Researcher: How can a helix sit against a surface that mixes lysine and arginine with acidic groups and small nonpolar patches? That is the problem for an 83-residue minibinder aimed at bacterial (4S)-4-hydroxy-5-phosphonooxypentane-2,3-dione isomerase.

The target sequence: MHTTIVHVHVKPERIDAFIEACRLNHEASIHESGNRRFDVLHSSDDPCRFVLYEAYATAAGAAAHKNTEHYQQWRDTVADMMASPRQGVPYQGLFPKG

The starting binder: QITKREGSIILDMIEMVMIMLVGVNMEERAAGGASPESRREKAALERLLRALKALARIAQAELRRQERRKGKKKKKKKKKKKQ

Folding the sequences together gives this model.
């Protein structure tokens, strides 16, 4: 299973707008072929910090996500909401197997 | 000049190359080791990744410069409005 942990730091005044953009992206992303998870996590300690936990059956599926219209809409919408550049870090998902 | 959208696209490219590298590593583990083909592919992806990271540093520095200029314009406009 191919996974990506995306660390996001959002400007304080943009938090609600960021959450709404993520809701739209999540709803579309969970219907992508090969998607296994698309979780949006909000830090309990810092309201400006989020983690996206993304999982796909294959690396090709994870890369294809970035060509979707819903992803590109998200990327363009949230670009001016970032307090610092987001960091997507990929991993091999060992468990669960998929 | 560079836009925030263009800066974000560069970050996408970096992430896509890193995804491909993880994919090659997973294939090598499944195959019991690296092959001449997988070593060449990884070398090419690593070169591309280095170039994209260098571009990202330039792009982010320019975006920070542009944000400082916008902040100065806002402060100047706010002062003028108070008068």
């Amino acid at each position: 299973m191919h996974t990506t942990i995306v660390h996001v730091h959002v400007k304080p005044e943009r938090i609600d707008a960021f959450i709404e953009a993520c809701r739209l992206n999540h709803e579309a992303s969970i219907h992508e072929s090969g998607n296994r998870r698309f979780d949006v996590l909000h830090s309990s300690d810092d309201p400006c910090r989020f983690v996206l936990y993304e999982a796909y059956a294959t690396a090709a599926g994870a890369a294809a996500h970035k060509n979707t219209e819903h992803y590109q809409q998200w990327r363009d919408t949230v670009a001016d909401m970032m307090a610092s550049p987001r960091q997507g870090v990929p991993y091999q998902g060992l468990f669960p197997k998929g | 000049q560079i836009t925030k959208r263009e800066g974000s696209i560069i970050l996408d490219m970096i992430e896509m190359v890193m995804i491909m590298l993880v994919g090659v590593n997973m294939e090598e583990r499944a195959a019991g080791g690296a092959s001449p083909e997988s070593r060449r592919e990884k070398a090419a992806l690593e070169r591309l990744l280095r170039a994209l990271k260098a571009l990202a540093r330039i792009a982010q520095a320019e975006l920070r410069r542009q944000e400082r200029r916008k902040g100065k314009k806002k402060k100047k406009k706010k002062k003028k409005k108070k008068q």

Modeller: All structures and outcomes here are computed predictions, not measurements. Edits are always to the binder, whose first helix faces the target. An improved design becomes the current lead, and any other is discarded.

Researcher: Binder M26, late in that helix, rests on target Q92. Would I regret ordering M26A?

Modeller: Probably; predicted binding gets worse. Alanine makes no lasting contact, presumably lacking the reach, although binder M16 picks up target A63.

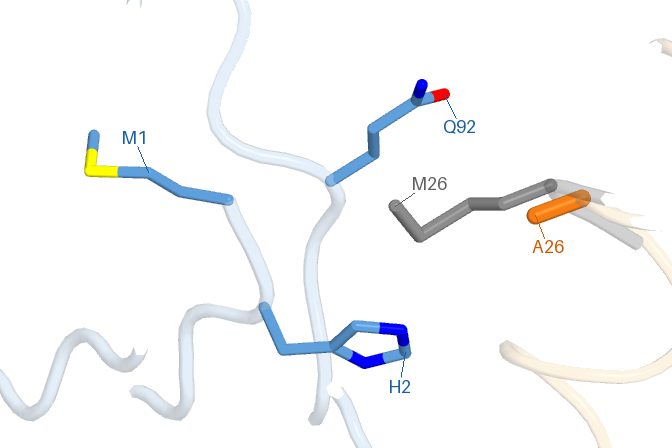
M26A near target M1, H2 and Q92, with the old side chain gray, the new one orange and target residues blue. Only one of the repeated predictions is pictured each time, with dashes for its possible hydrogen bonds; the text goes by what most predictions agree on, which may be fewer bonds.

Researcher: Binder G7 has no stable partner. Is the G7L design stronger or weaker than the current lead?

Modeller: Weaker, by prediction. Leucine only grazes target P85, which doesn't explain the loss.

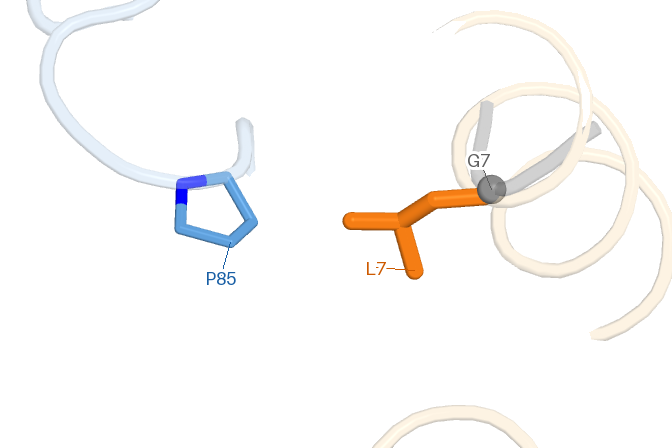
G7L near target P85.

Researcher: Binder E15 forms a salt bridge with target K66 and touches G88, but lies near the acidic E54. Should I expect E15N to boost binding?

Modeller: No, expect a steep decline. The binder can no longer be placed reliably. Losing the attraction to K66 probably outweighs any relief from repulsion.

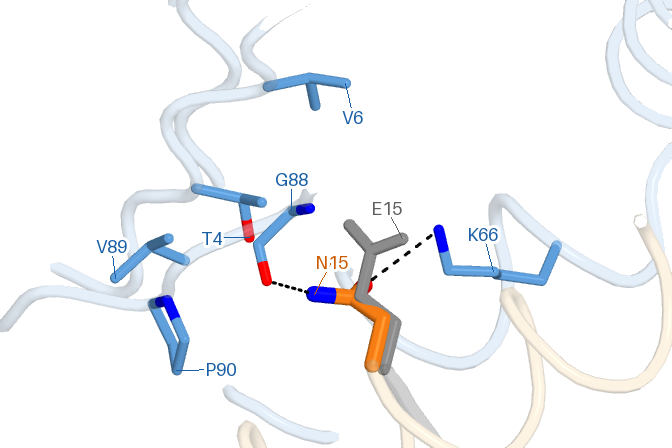
E15N near target T4, K66 and G88.

Researcher: Binder D12 pairs with target R75 and R86, hydrogen-bonds to Y71 and touches K66. Is D12Q an improvement or a regression?

Modeller: A large predicted regression, leaving the binding geometry uncertain. Glutamine can hydrogen-bond, but the arginines likely need a negative partner.

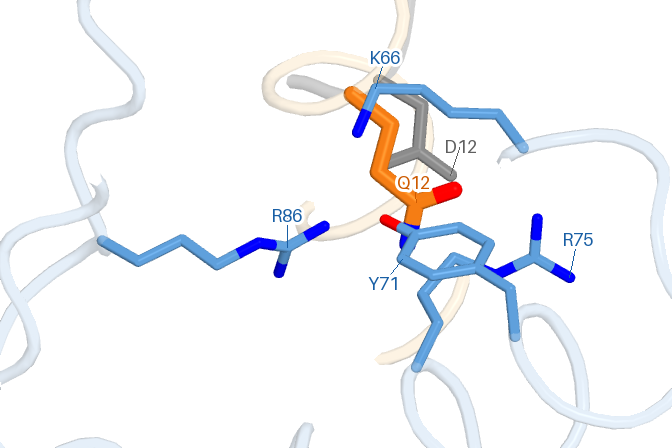
D12Q, overlaid on the earlier pose, near target K66, Y71, R75 and R86.

Researcher: Binder I9 lies against target R75. Is I9W an order I'd regret?

Modeller: Probably; modelled binding weakens. Tryptophan still meets R75, binder D12 gains a salt bridge to target K66, and binder R5 no longer sits near R75's charge. These contacts don't account for the decline.

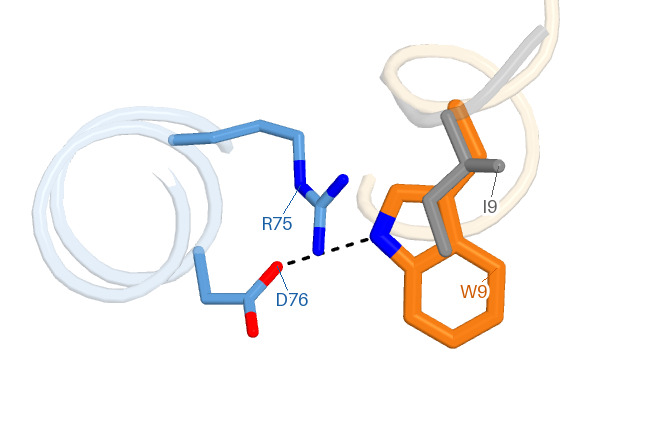
I9W near target R75 and D76.

Researcher: Binder R29 just brushes target Q92. Does R29Y make a stronger or weaker binder?

Modeller: A weaker one is predicted. Tyrosine finds no steady partner, and binder E15 loses touch with target G88, perhaps through a shift of the helix.

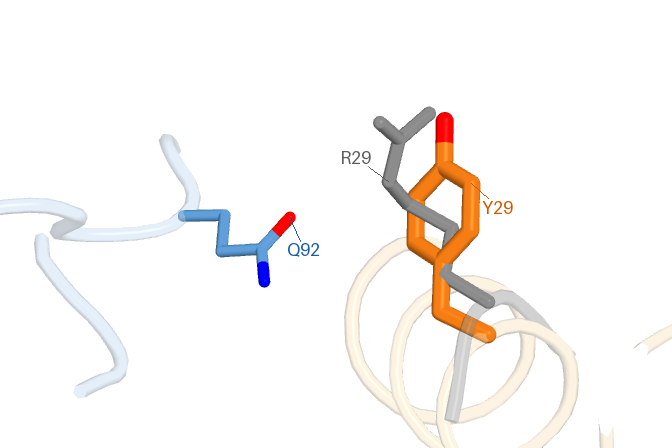
R29Y near target Q92.

Researcher: E15D shortens the acid that meets target K66 and G88. Should I expect a boost?

Modeller: No, expect a decline. Aspartate keeps the K66 salt bridge but loses G88. It fares better than asparagine, suggesting that charge matters most and reach adds to it.

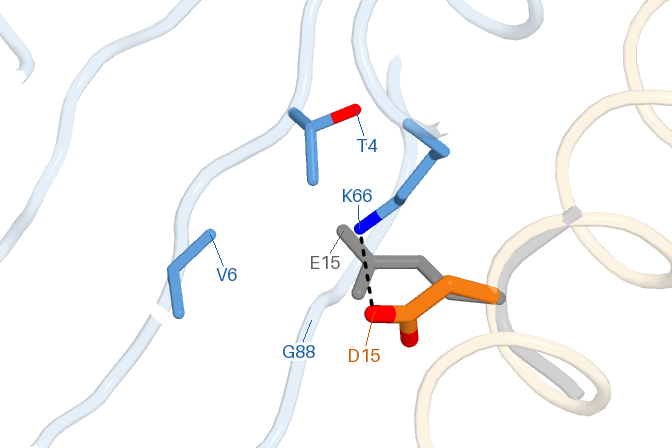
E15D near target T4, V6, K66 and G88.

Researcher: E15Y puts an aromatic ring at that same spot beside target K66. Improvement or regression?

Modeller: A severe regression in the prediction, with no dependable placement. Bulk apparently cannot substitute for charge.

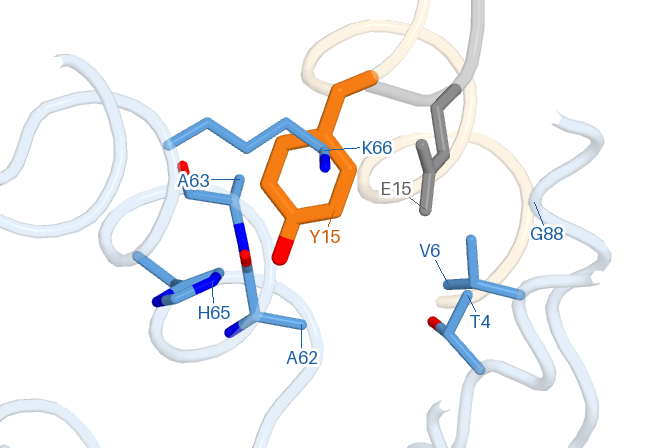
E15Y, overlaid on the earlier pose, near target H65, K66 and G88.

Researcher: Binder M16 leans on target K66. Would I regret M16I?

Modeller: No, predicted binding improves, and this becomes the current lead. Isoleucine also contacts K66; being less flexible, it may lose less freedom on binding.

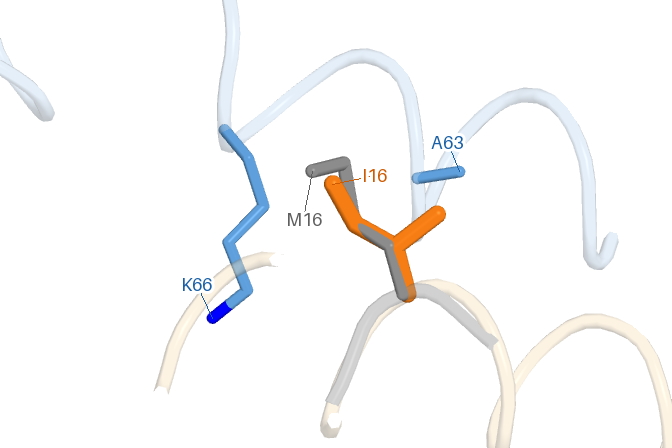
M16I near target A63 and K66.

Researcher: Binder L11, I16 and M18 touch target P85, K66 and P90, respectively. Is L11F+I16F+M18L stronger or weaker?

Modeller: Far weaker, as modelled, with no trustworthy arrangement. The rings may crowd the interface, but no single edit can be blamed.

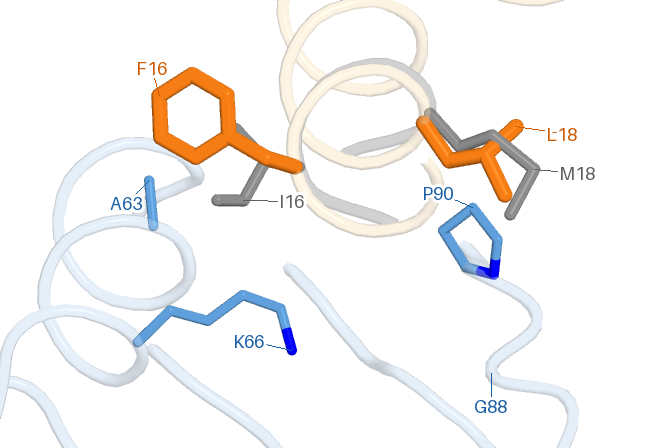
I16F and M18L near target A63, K66, G88 and P90.

Researcher: In the current lead, E15 pairs with target K66 and hydrogen-bonds to the G88 backbone. Should E15A boost binding?

Modeller: No, expect a sharp fall. The binder's position becomes uncertain, plausibly because alanine's side chain can make neither interaction.

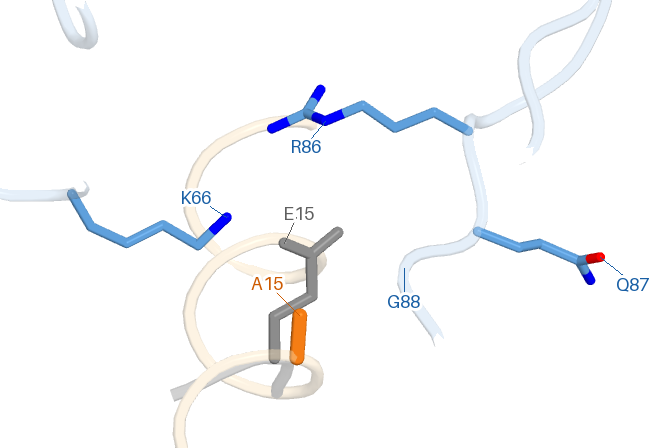
E15A, overlaid on the earlier pose, near target K66, R86 and G88.

Researcher: Binder S8 touches target R75 and hydrogen-bonds to R86, while binder R29 now hydrogen-bonds to target Q92. Changing both along with that glutamate, is S8A+E15A+R29Q an improvement or a regression?

Modeller: A major computed regression, again without reliable placement. E15A does that alone, so this says little about its companions.

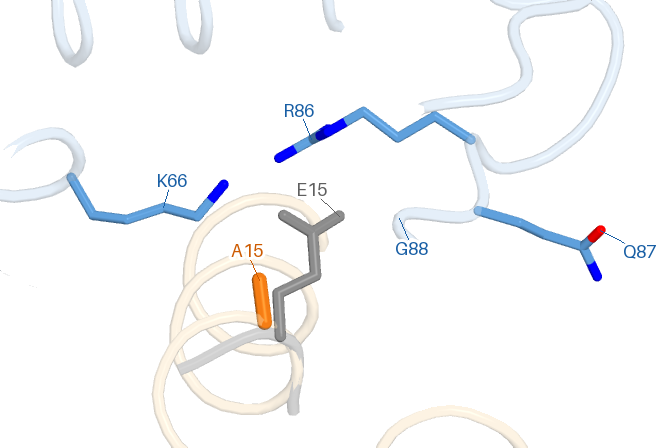
E15A in the combined design, overlaid on the earlier pose, near target K66, R86 and G88.

Researcher: Binder R5 pairs with target D76, D12 with target R75 and R86, and R29 with target Q92. Would I regret R5E+D12I+R29Q?

Modeller: Probably; predicted binding gets much worse, and no convincing complex emerges. Given D12Q, the lost aspartate is a likely cause, though the edits aren't separated.

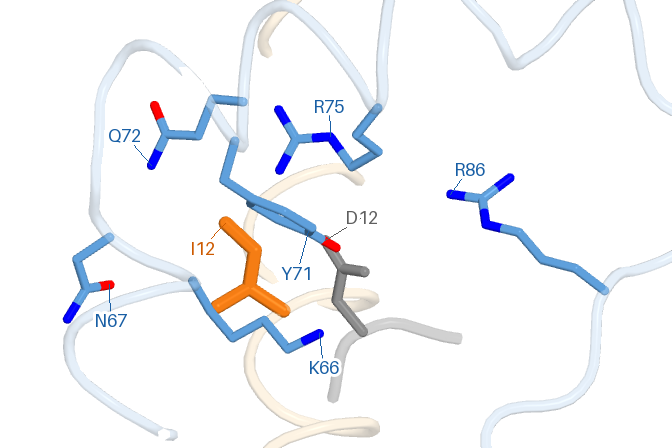
D12I near target K66, Y71, R75 and R86.

Researcher: Binder K4, near the helix's start, touches target A79 and D80 and sits close to target K11. Is K4P stronger or weaker?

Modeller: Stronger, by prediction, so it joins the current lead. Proline keeps A79 and D80 while removing a likely repulsion from K11. Helices also tolerate proline best in their first turn.

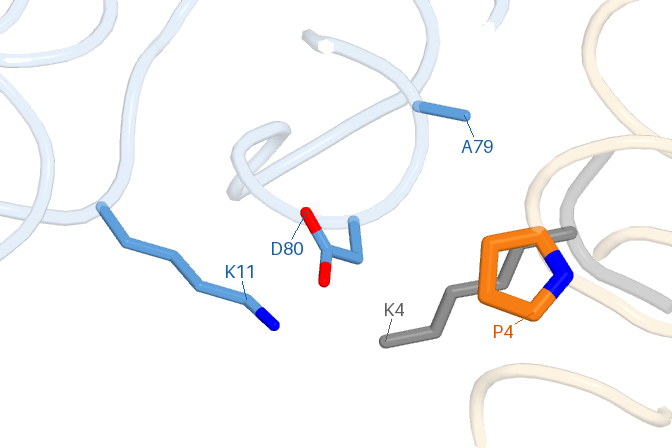
K4P near target K11, A79 and D80.

Researcher: Binder S8 and I9 touch target R75, and S8 and R29 hydrogen-bond to target R86 and Q92, respectively. Should I expect a boost from S8A+I9K+R29Q?

Modeller: Yes, a boost is predicted, and all three carry forward. A8 keeps R75 but loses the R86 bonds, K9 lies against R75 despite their like charges, and Q29 bonds to Q92. Binder R5 is no longer close to R75. That relief, or alanine's preference for helices, may help, but the credit can't be divided.

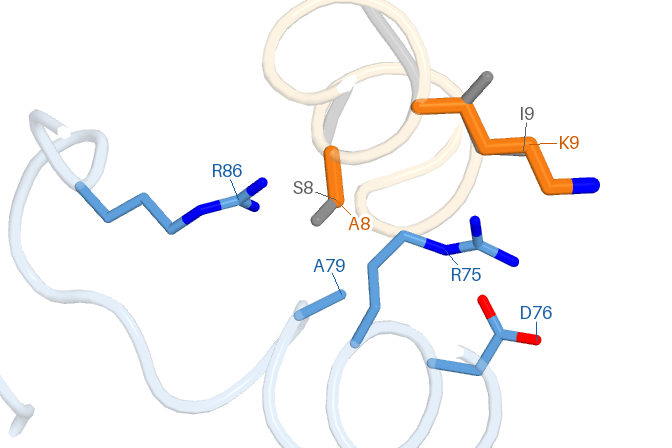
S8A and I9K near target R75, D76, A79 and R86.

Researcher: Binder R5 now hydrogen-bonds to the backbone of target D76, L11 covers target P85 and R86, and M26 meets target Q92. Is R5E+L11Y+M26L an improvement or a regression?

Modeller: A predicted regression. E5 touches D76 without the hydrogen bond, Y11 trades R86 for target Q87, and L26 loses Q92. Binder D12 and E15 lose their salt bridges to R86, though D12 gains one to target K66, and binder V22 leaves target H2. Disturbed pairing around R86 may be the cost, whichever edit causes it.

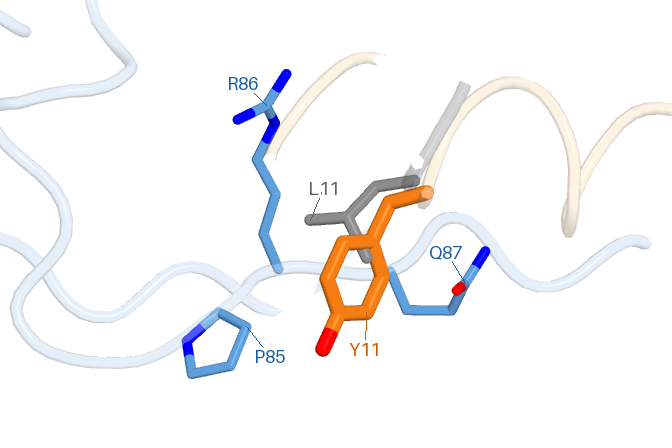
L11Y near target P85, R86 and Q87.

Researcher: Binder P4 sits on target A79 and D80, Q29 bonds to target Q92, and Q60, in the binder's second helix, touches target P85. Would I regret P4Y+Q29A+Q60E?

Modeller: Probably; computed binding drops. Y4 and E60 keep the same partners, while A29 has none. The missing hydrogen bond could contribute, but it isn't tested alone.

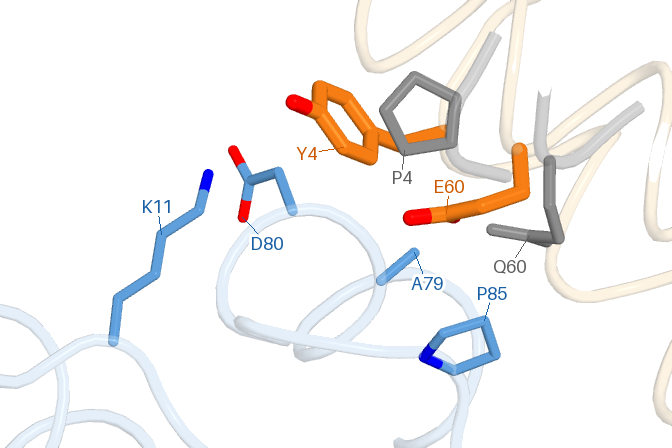
P4Y and Q60E near target K11, A79, D80 and P85.

Researcher: R5W replaces the arginine lying against target D76 and bonded to its backbone. Stronger or weaker?

Modeller: Much weaker in the prediction. Tryptophan retains both interactions, so the contacts leave this loss unexplained.

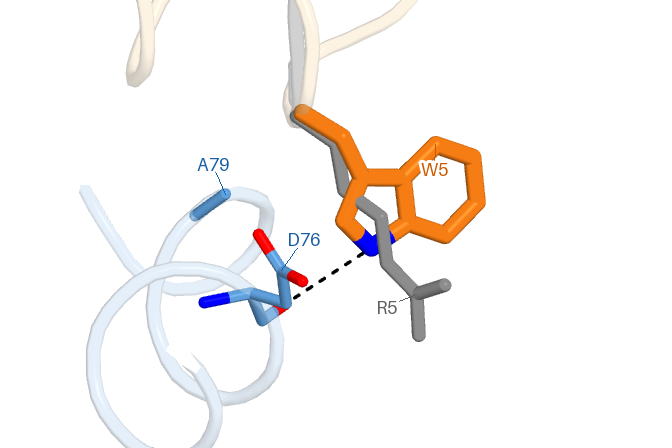
R5W near target D76 and A79.

Researcher: Which design comes out best?

Modeller: The one carrying K4P+S8A+I9K+M16I+R29Q. Its predicted binding is far better than the starting design's, and its interface is modelled with confidence.

Its sequence: QITPREGAKILDMIEIVMIMLVGVNMEEQAAGGASPESRREKAALERLLRALKALARIAQAELRRQERRKGKKKKKKKKKKKQ

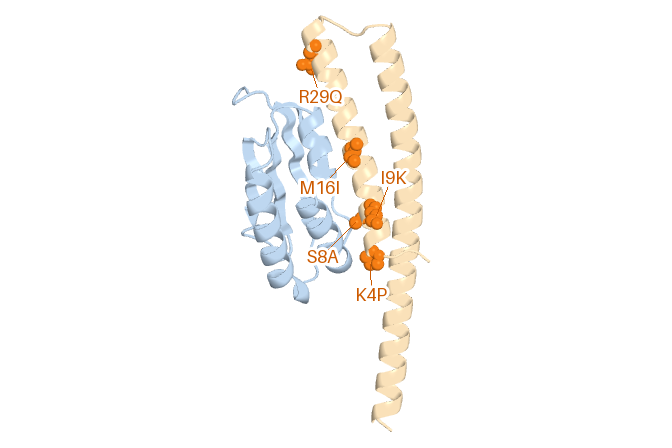
The whole final complex, with the target pale blue, the binder pale orange and side chains that differ from the start as orange spheres.

Researcher: What does this target want from a binder?

Modeller: Above all, the predictions favor acids in the middle of the contact helix: aspartate at 12 for target Y71, R75 and R86, and glutamate at 15 for target K66, R86 and G88.

Around them, they favor isoleucine at 16 against target K66, proline at 4 by target A79 and D80, and methionine at 26 reaching target Q92. Arginine at 5 is worth keeping beside target D76. Binder A8, K9 and Q29 are supported only as a set. Further nonpolar contact comes from binder L11 on target P85, M18 and V22 on target P90, and I19 on target H2, A59, A62 and A63, though none of these binder residues is edited alone.

The predictions argue against removing either acid's charge, shortening binder residues 15 or 26, and introducing tryptophan at 5 or 9, leucine at 7 or tyrosine at 29.